# Tuning a minibinder against a cyanobacterial ester cyclase

The target was an ester cyclase from Cyanophyceae, possibly just one domain of the full protein. The site lay mostly on its β-strands, along with neighbouring loops and the end of the chain, and the binder was an 85-residue helical miniprotein.

Target sequence: MPSESNKSIVLQFYQAFDNRNIEQALSFLSPNFVAHLAGKAEPLNRESFKQFGMEFYLAFADGKHTFDEAIVEGNKVVTCGTFTATHLDDFQGIPPTGKKIKLSIMHVDLVEESKVQYLTGLHNL

Starting binder: MKKKKSKIAKLIKRRLRKQIKQFEEAYELLKEGEDGEKAEAAFKFLEEEIKEELDDISDEKLMKLLEAMSYMAYMYQKKFGLLKN

This is the structural model for those sequences.
């Protein structure tokens, strides 16, 4: 079923990202991939998402996404959960505290032809 | 006229209601500065959308809602950091 495949693709993308398997994570993204992330003036493509990922790993070396809900509607997959990390470096202009953080997260991923085409996300306290 | 309730729209609206006070706080701190026009536009859009029924929402509006929420959350975090007080 396409909707269950879309959910699996998205969850595997985040698992690969959390495992620091950046090339595997990129393999789930469309060649035309776009991400719009807060703190970035321009949308990310697949290549600049790789650079974002490397910066992310420096700031949150032990960072982990834990999802407790995933909803599929058409080509949209929405995942909700928690991001936990030790905040060790500047991230998009937010100074580190050196302490553990916990953010409530919601990501929306559009999936086309078994690839993530578009990603945006909400990360809040 | 056909009304279809979206689980995603309901989820986003619930999240927006939970966070609107934080977004208002960020807006109040920003409104007099150089980011004031963008913060006002984003917050007023969210404030208006919280009043609307989201029974049927286009992909475009859904993405605009999430982008505005993300912007306000980022501005709050830039001001107050990533730790709860």
């Amino acid at each position: 079923m396409p909707s269950e495949s879309n959910k699996s693709i998205v969850l595997q993308f985040y698992q690969a990202f959390d495992n620091r398997n950046i090339e595997q994570a990129l393999s789930f993204l469309s060649p035309n991939f776009v991400a719009h992330l807060a703190g970035k003036a321009e949308p990310l493509n697949r290549e600049s998402f790789k650079q974002f990922g490397m910066e992310f790993y420096l700031a949150f070396a032990d960072g982990k996404h834990t999802f407790d809900e995933a909803i599929v509607e058409g080509n949209k997959v929405v995942t909700c959960g928690t991001f936990t990390a030790t905040h060790l470096d500047d991230f998009q202009g937010i100074p580190p505290t050196g302490k553990k953080i916990k953010l409530s997260i919601m990501h929306v991923d559009l999936v086309e032809e078994s690839k993530v085409q578009y990603l945006t996300g909400l990360h809040n306290l | 006229m056909k009304k279809k309730k979206s689980k995603i729209a309901k989820l986003i609206k619930r999240r927006l209601r939970k966070q609107i006070k934080q977004f208002e706080e960020a807006y109040e701190l920003l409104k007099e500065g150089e980011d004031g026009e963008k913060a006002e536009a984003a917050f007023k859009f969210l404030e208006e959308e919280i009043k609307e029924e989201l029974d049927d929402i286009s992909d475009e509006k859904l993405m605009k809602l999430l982008e505005a929420m993300s912007y306000m959350a980022y501005m709050y975090q830039k001001k107050f950091g990533l730790l709860k007080n």

At the start, the binder's first helix reached from target E73 to N124, its third helix crossed target V108, Y118 and T120, and its tail lay near target H87 and I101. Each candidate was made from the best design so far, the current lead, and compared with it. All structures and binding outcomes here were computed, and none was measured.

## 1. A73N + L82F

Binder A73 only grazed target L122, H123 and N124, while L82, in the tail, rested against target H87, I94 and I101. Relative to the starting design, A73N + L82F was predicted to be detrimental to binding.

N73 met target A38 and hydrogen-bonded to the G121 backbone, and F82 settled among target F60, I101, L103 and L125. But the binder moved, and its E67 lost a hydrogen bond to target Y118. The local gains may not have paid for that rearrangement.

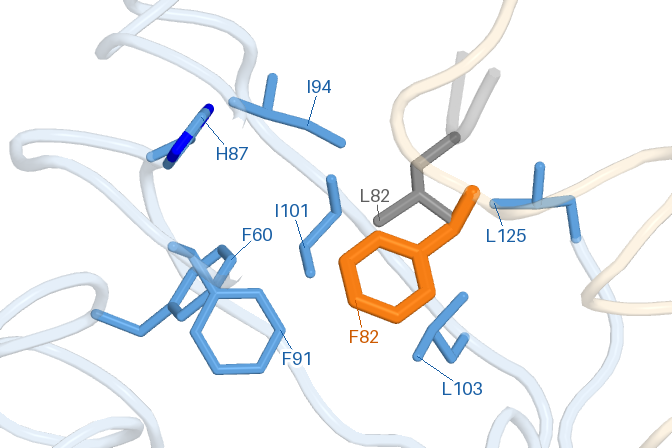
L82F near target F60, I101, L103 and L125, with the old side chain in gray, the new one in orange and target residues in blue. Each close-up shows one of several predicted models, with close polar atoms joined by dashes; some don't hold up in repeat predictions, and the text doesn't count them.

## 2. Q19Y + Q22L + Y74V

On the first helix, Q19 hydrogen-bonded to target N124 and Q22 brushed L125. Binder Y74 covered target A38, G39 and I94 and bonded to the Q92 backbone. For this variant, we'd expect much weaker binding than the current lead's.

Y19 reached target L125, but L22 found no lasting partner and V74 only skimmed target H123. Valine is probably too short to replace the tyrosine ring against those loops, though the other changes may share the blame.

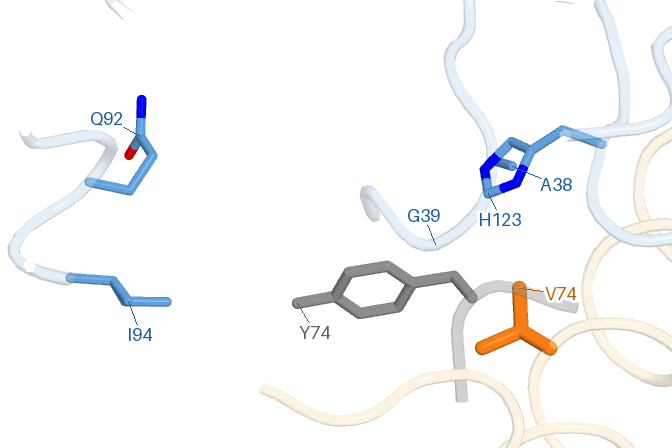
Y74V with target A38, G39, Q92, I94 and H123.

## 3. I8L + K84W

Binder I8 sat against target E73, K76 and V78, with a backbone hydrogen bond to E73, and binder K84 leaned on target L125. Once I8L + K84W was introduced, the design became a weaker binder in the model.

L8 kept the same neighbours but lost the hydrogen bond, and W84 made only glancing contacts. Leucine branches farther from the backbone than isoleucine, which may have seated the helix differently.

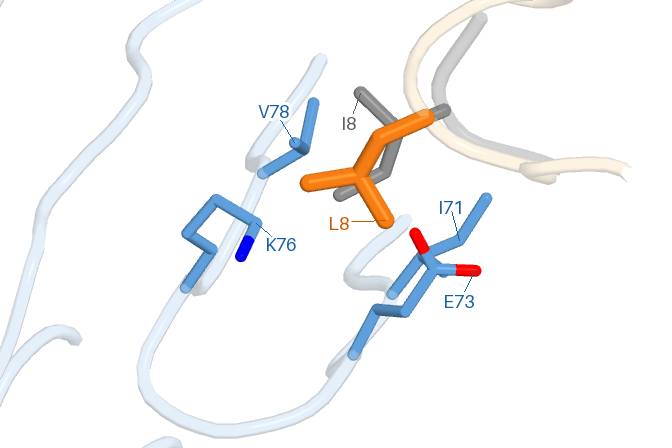
I8L beside target I71, E73, K76 and V78.

## 4. R15A + A73N

Binder R15 hydrogen-bonded to target S104 and N124 and lay across M106 and L122. Binder A73 still had only light contact with target L122 through N124. R15A + A73N was predicted to benefit binding, and this candidate became the current lead.

A15 touched just target M106, while N73 nestled against target A38 and L122 and bonded to the H123 backbone. The binder repositioned, bringing its I8 onto target I71 and its K18 and Q19 onto target L125. Removing the long arginine may have let the first helix settle, even at the cost of hydrogen bonds. A73N had also appeared in a losing candidate, so its effect may depend on its partners.

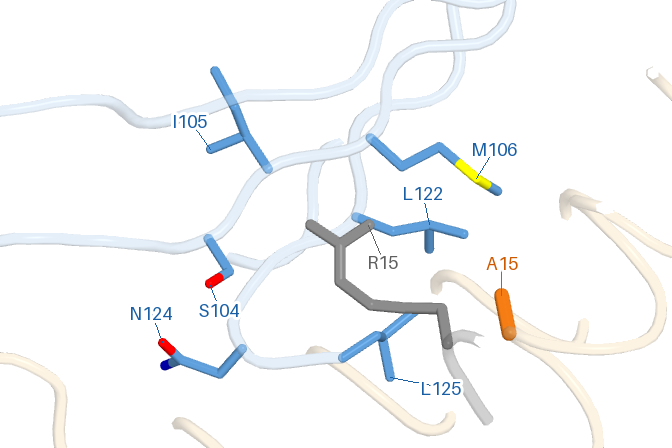
R15A with target S104, M106, L122 and N124.

## 5. I12H + N73H

Binder I12 touched target M106, and N73 held its new place between target A38, L122 and H123. For the I12H + N73H variant, we'd expect far weaker binding than the current lead's.

The model could not place this binder reliably, so there were no trustworthy contacts to interpret. A polar ring might suit the methionine poorly, or crowd position 73, but both ideas are guesses.

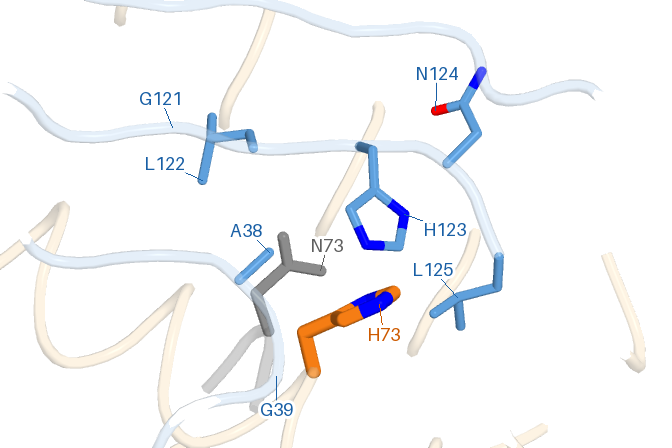
N73H near target A38, G121, L122 and H123.

## 6. K7R + N73F

Binder K7 lay against target I71 and made a backbone hydrogen bond to E73, while binder N73 bonded to the target's H123 backbone. With K7R + N73F in place, the design became a much weaker binder in the prediction.

R7 preserved the lysine's contacts. F73 touched target A38, L122 and H123, but its side chain cannot form the asparagine's hydrogen bond. Together with the histidine result, this suggests that position 73 prefers something compact, although neither ring was tried alone.

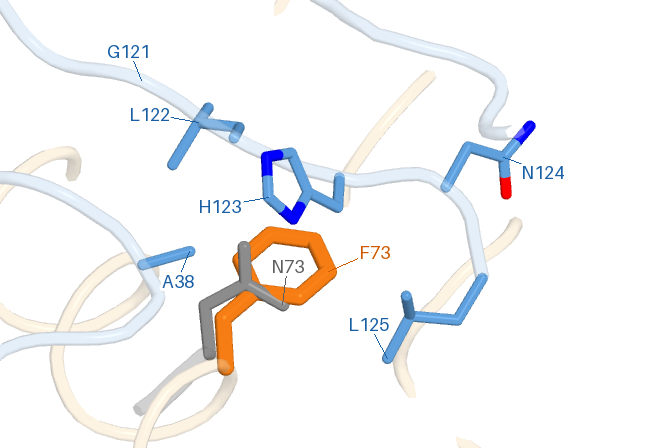
N73F among target A38, L122, H123 and N124.

## 7. Y71A + L82Y

Binder Y71 just reached target A41, and L82 now rested on target I101 and L103. Relative to the current lead, Y71A + L82Y was predicted to be strongly detrimental.

A71 had no persistent contact, and Y82 kept only target I101. Farther away, binder K18, Q19 and Q22 lost their hold on target N124 and L125. The small local losses hardly explain a drop this large.

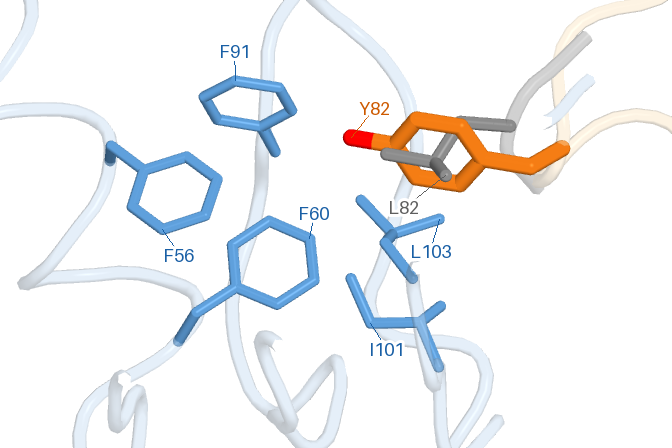
L82Y with target F56, F60, F91, I101 and L103.

## 8. Y74W + Q77M + L83S

Binder Y74 spanned target A38 through A41, Q77 hydrogen-bonded to target H123, and L83 lay among target F60, H87 and I94. We'd expect this variant to bind much more weakly than the current lead.

W74 retained only target A38 and G39, M77 touched H123 without the hydrogen bond, and S83 left the leucine's partners behind. Each change gave something up, so the loss was plausibly cumulative.

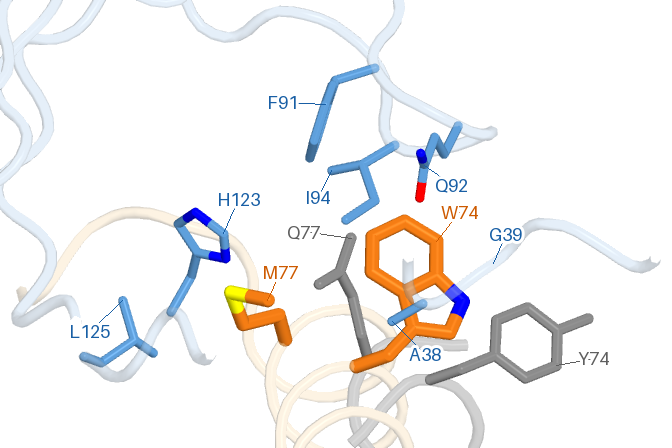
Y74W + Q77M near target A38, G39, I94 and H123.

## 9. I8V + L66F

Binder I8 contacted target I71, E73, K76 and V78, while L66, on the third helix, sat on target V108 and T120. Once I8V + L66F was introduced, the modelled binding became far weaker.

The shorter V8 lost target I71 and the backbone bond to E73. F66 spread onto target M106, G121 and L122, but binder M63 came away from target L110. The ring may have propped the helix off the sheet: touching more residues does not guarantee a better fit.

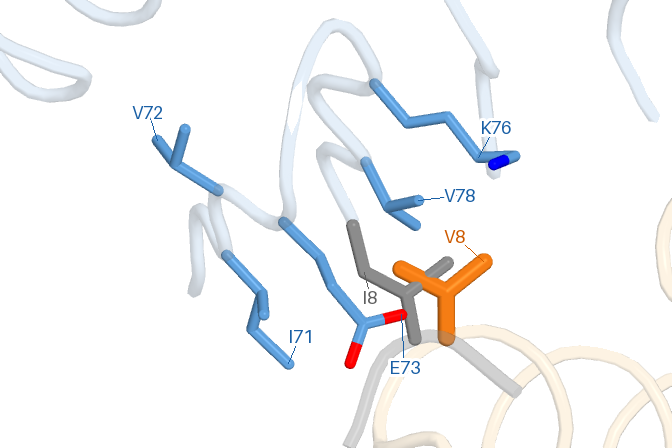
I8V beside target I71, E73, K76 and V78.

## 10. Q19L + D35E + L82F

Binder Q19 lay against target L125, D35 on the second helix had no regular partner, and L82 touched target I101 and L103. Q19L + D35E + L82F was predicted to favor binding, and all three changes passed into the new current lead.

L19 stayed on target L125, E35 brushed target A41, and F82 had no consistent contact. Binder Y74 gained side-chain contact with target A38. Leucine against leucine is a sensible nonpolar pairing, but no change was isolated and the contacts explain the gain only partly.

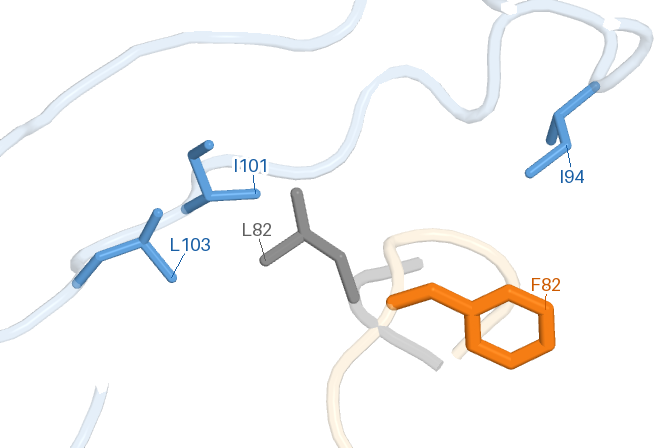
L82F near target I94, I101 and L103.

## 11. D59F + S70Q + N85D

Binder D59 formed a salt bridge with target K76, hydrogen-bonded to N75 and touched L110, though it sat near the like-charged E112. Binder S70 lightly contacted the target strands around L37 and G121, and N85 grazed target K99. For this variant, we'd expect far weaker binding than the current lead's.

F59 kept only target L110. Q70 gained hydrogen bonds to the target backbone at L37 and K40, and D85 changed little. Losing the aspartate's polar links, or crowding the serine's spot, may have outweighed the new bonds.

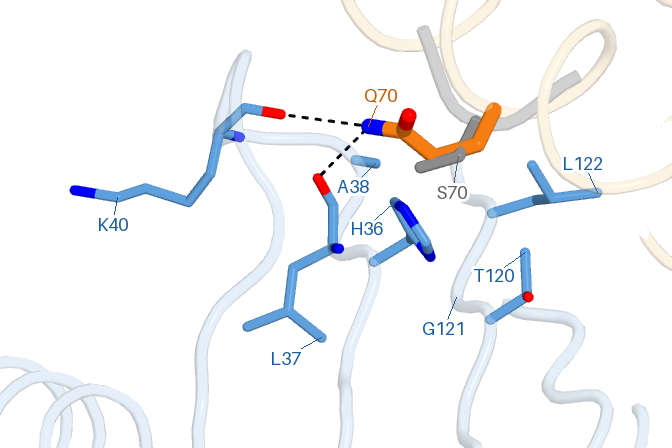
S70Q with target H36, L37, K40 and T120.

## 12. I8M + L66Q

Binder I8 still lay between target I71, E73, K76 and V78, and L66 now covered target V108, Y118 and T120. With I8M + L66Q, the design became a much weaker binder in the model.

M8 kept the isoleucine's contacts and added target V72. Q66 abandoned target V108 and Y118 and bonded to the L37 backbone, while binder K7 lost its bond to target E73. A polar amide probably fits the leucine's largely nonpolar seat poorly.

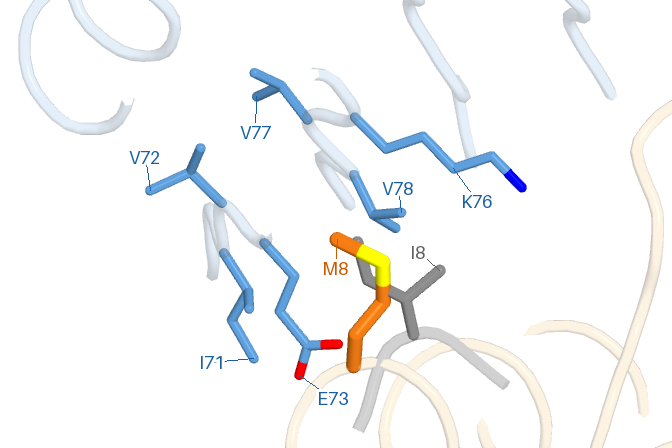
I8M with target I71, V72, E73, K76 and V78.

## 13. L19D + K84M

Binder L19 leaned on target L125, and K84 had no settled contact. Relative to the current lead, L19D + K84M was predicted to be very detrimental to binding.

D19 remained beside target L125, and M84 merely skimmed target F60, F91 and I94. Binder I8, A15 and K18 each lost a contact. A negative charge next to the target's terminal leucine may have unsettled the first helix.

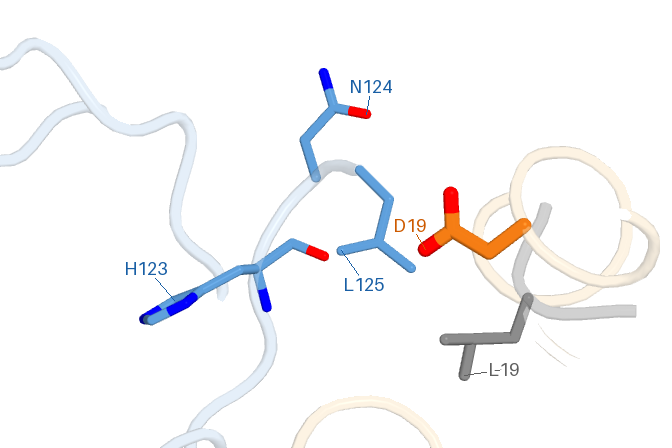
L19D next to target H123, N124 and L125.

## 14. L62V + M69I

On the third helix, L62 touched target K76 and M69 grazed target L122. We'd expect the L62V + M69I variant to bind far more weakly than the current lead.

V62 kept target K76 and I69 sat more firmly on L122, so the local contacts did not explain the drop. Both new residues are β-branched and less favorable in helices, which might account for contacts lost at binder I8, A15 and D59.

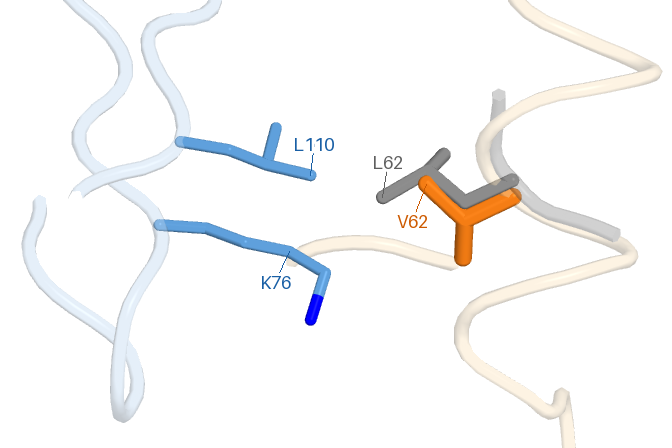
L62V with target K76 and L110.

## 15. L62V + L66R

Binder L62 lay along target K76, and L66 on target V108, Y118 and T120. Once L62V + L66R was introduced, the predicted binding became much weaker.

The binder moved on the target. V62 left target K76, and R66 reached over to the target backbone at L37 and K40, while binder K7 and I8 lost their bonds to target E73. Like glutamine, arginine seems to have traded the leucine's seat for hydrogen bonds, though L62V had also featured in the previous loss.

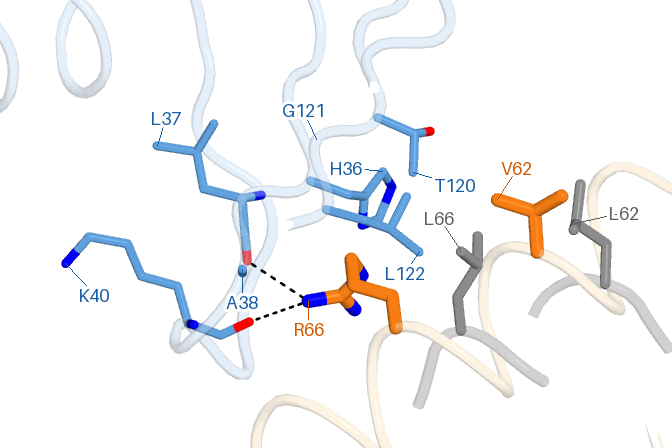
L62V + L66R near target H36, L37, K40 and L122, with the old binder overlaid on the new pose.

## 16. M69R + Y74W + L83F

Binder M69 had slight contact with target L122, Y74 stretched along target A38 through A41, and L83 touched target H87. M69R + Y74W + L83F was predicted to be strongly detrimental relative to the current lead.

No reliable binding arrangement emerged, leaving the cause uncertain. Y74W had now appeared in two losing candidates, both of which also replaced L83.

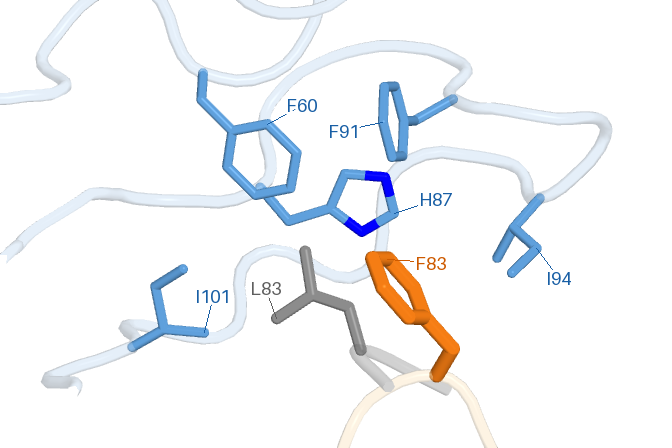
L83F near target F60, H87, F91, I94 and I101.

## The final design

Candidate 10 was the best overall, carrying R15A + Q19L + D35E + A73N + L82F. It was predicted to bind far better than the starting design, with a confidently modelled interface.

Final binder: MKKKKSKIAKLIKRALRKLIKQFEEAYELLKEGEEGEKAEAAFKFLEEEIKEELDDISDEKLMKLLEAMSYMNYMYQKKFGFLKN

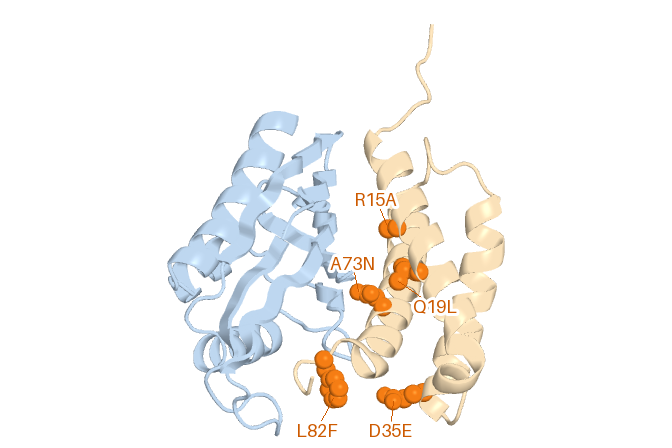
The final complex, with the target in pale blue, the binder in pale orange and side chains that differ from the start as orange spheres.

## What this target wants

Every candidate combined changes, so these preferences are inferences. On the binder's first helix, the predictions favor isoleucine at 8 against target I71 and V78, with hydrogen bonds from binder positions 6 to 8 to target E73. They also favor a small residue at 15 over target M106 and leucine at 19 against target L125.

On the third helix, they favor aspartate at 59 for target N75 and K76, then nonpolar L62, M63 and L66 across the target's K76, V108, L110, Y118 and T120. Beyond these, a compact asparagine at 73 can bond to the target backbone, and tyrosine at 74 covers the target's A38 to A41 loop. In the tail, binder L83 kept contact with target H87, while the evidence for F82 was mixed.

The predictions argue against rings at binder position 73, polar or bulkier residues at 66, a negative charge at 19, and valine at 62. Above all, they disfavor extra local contacts that come at the expense of how both helices sit on the target.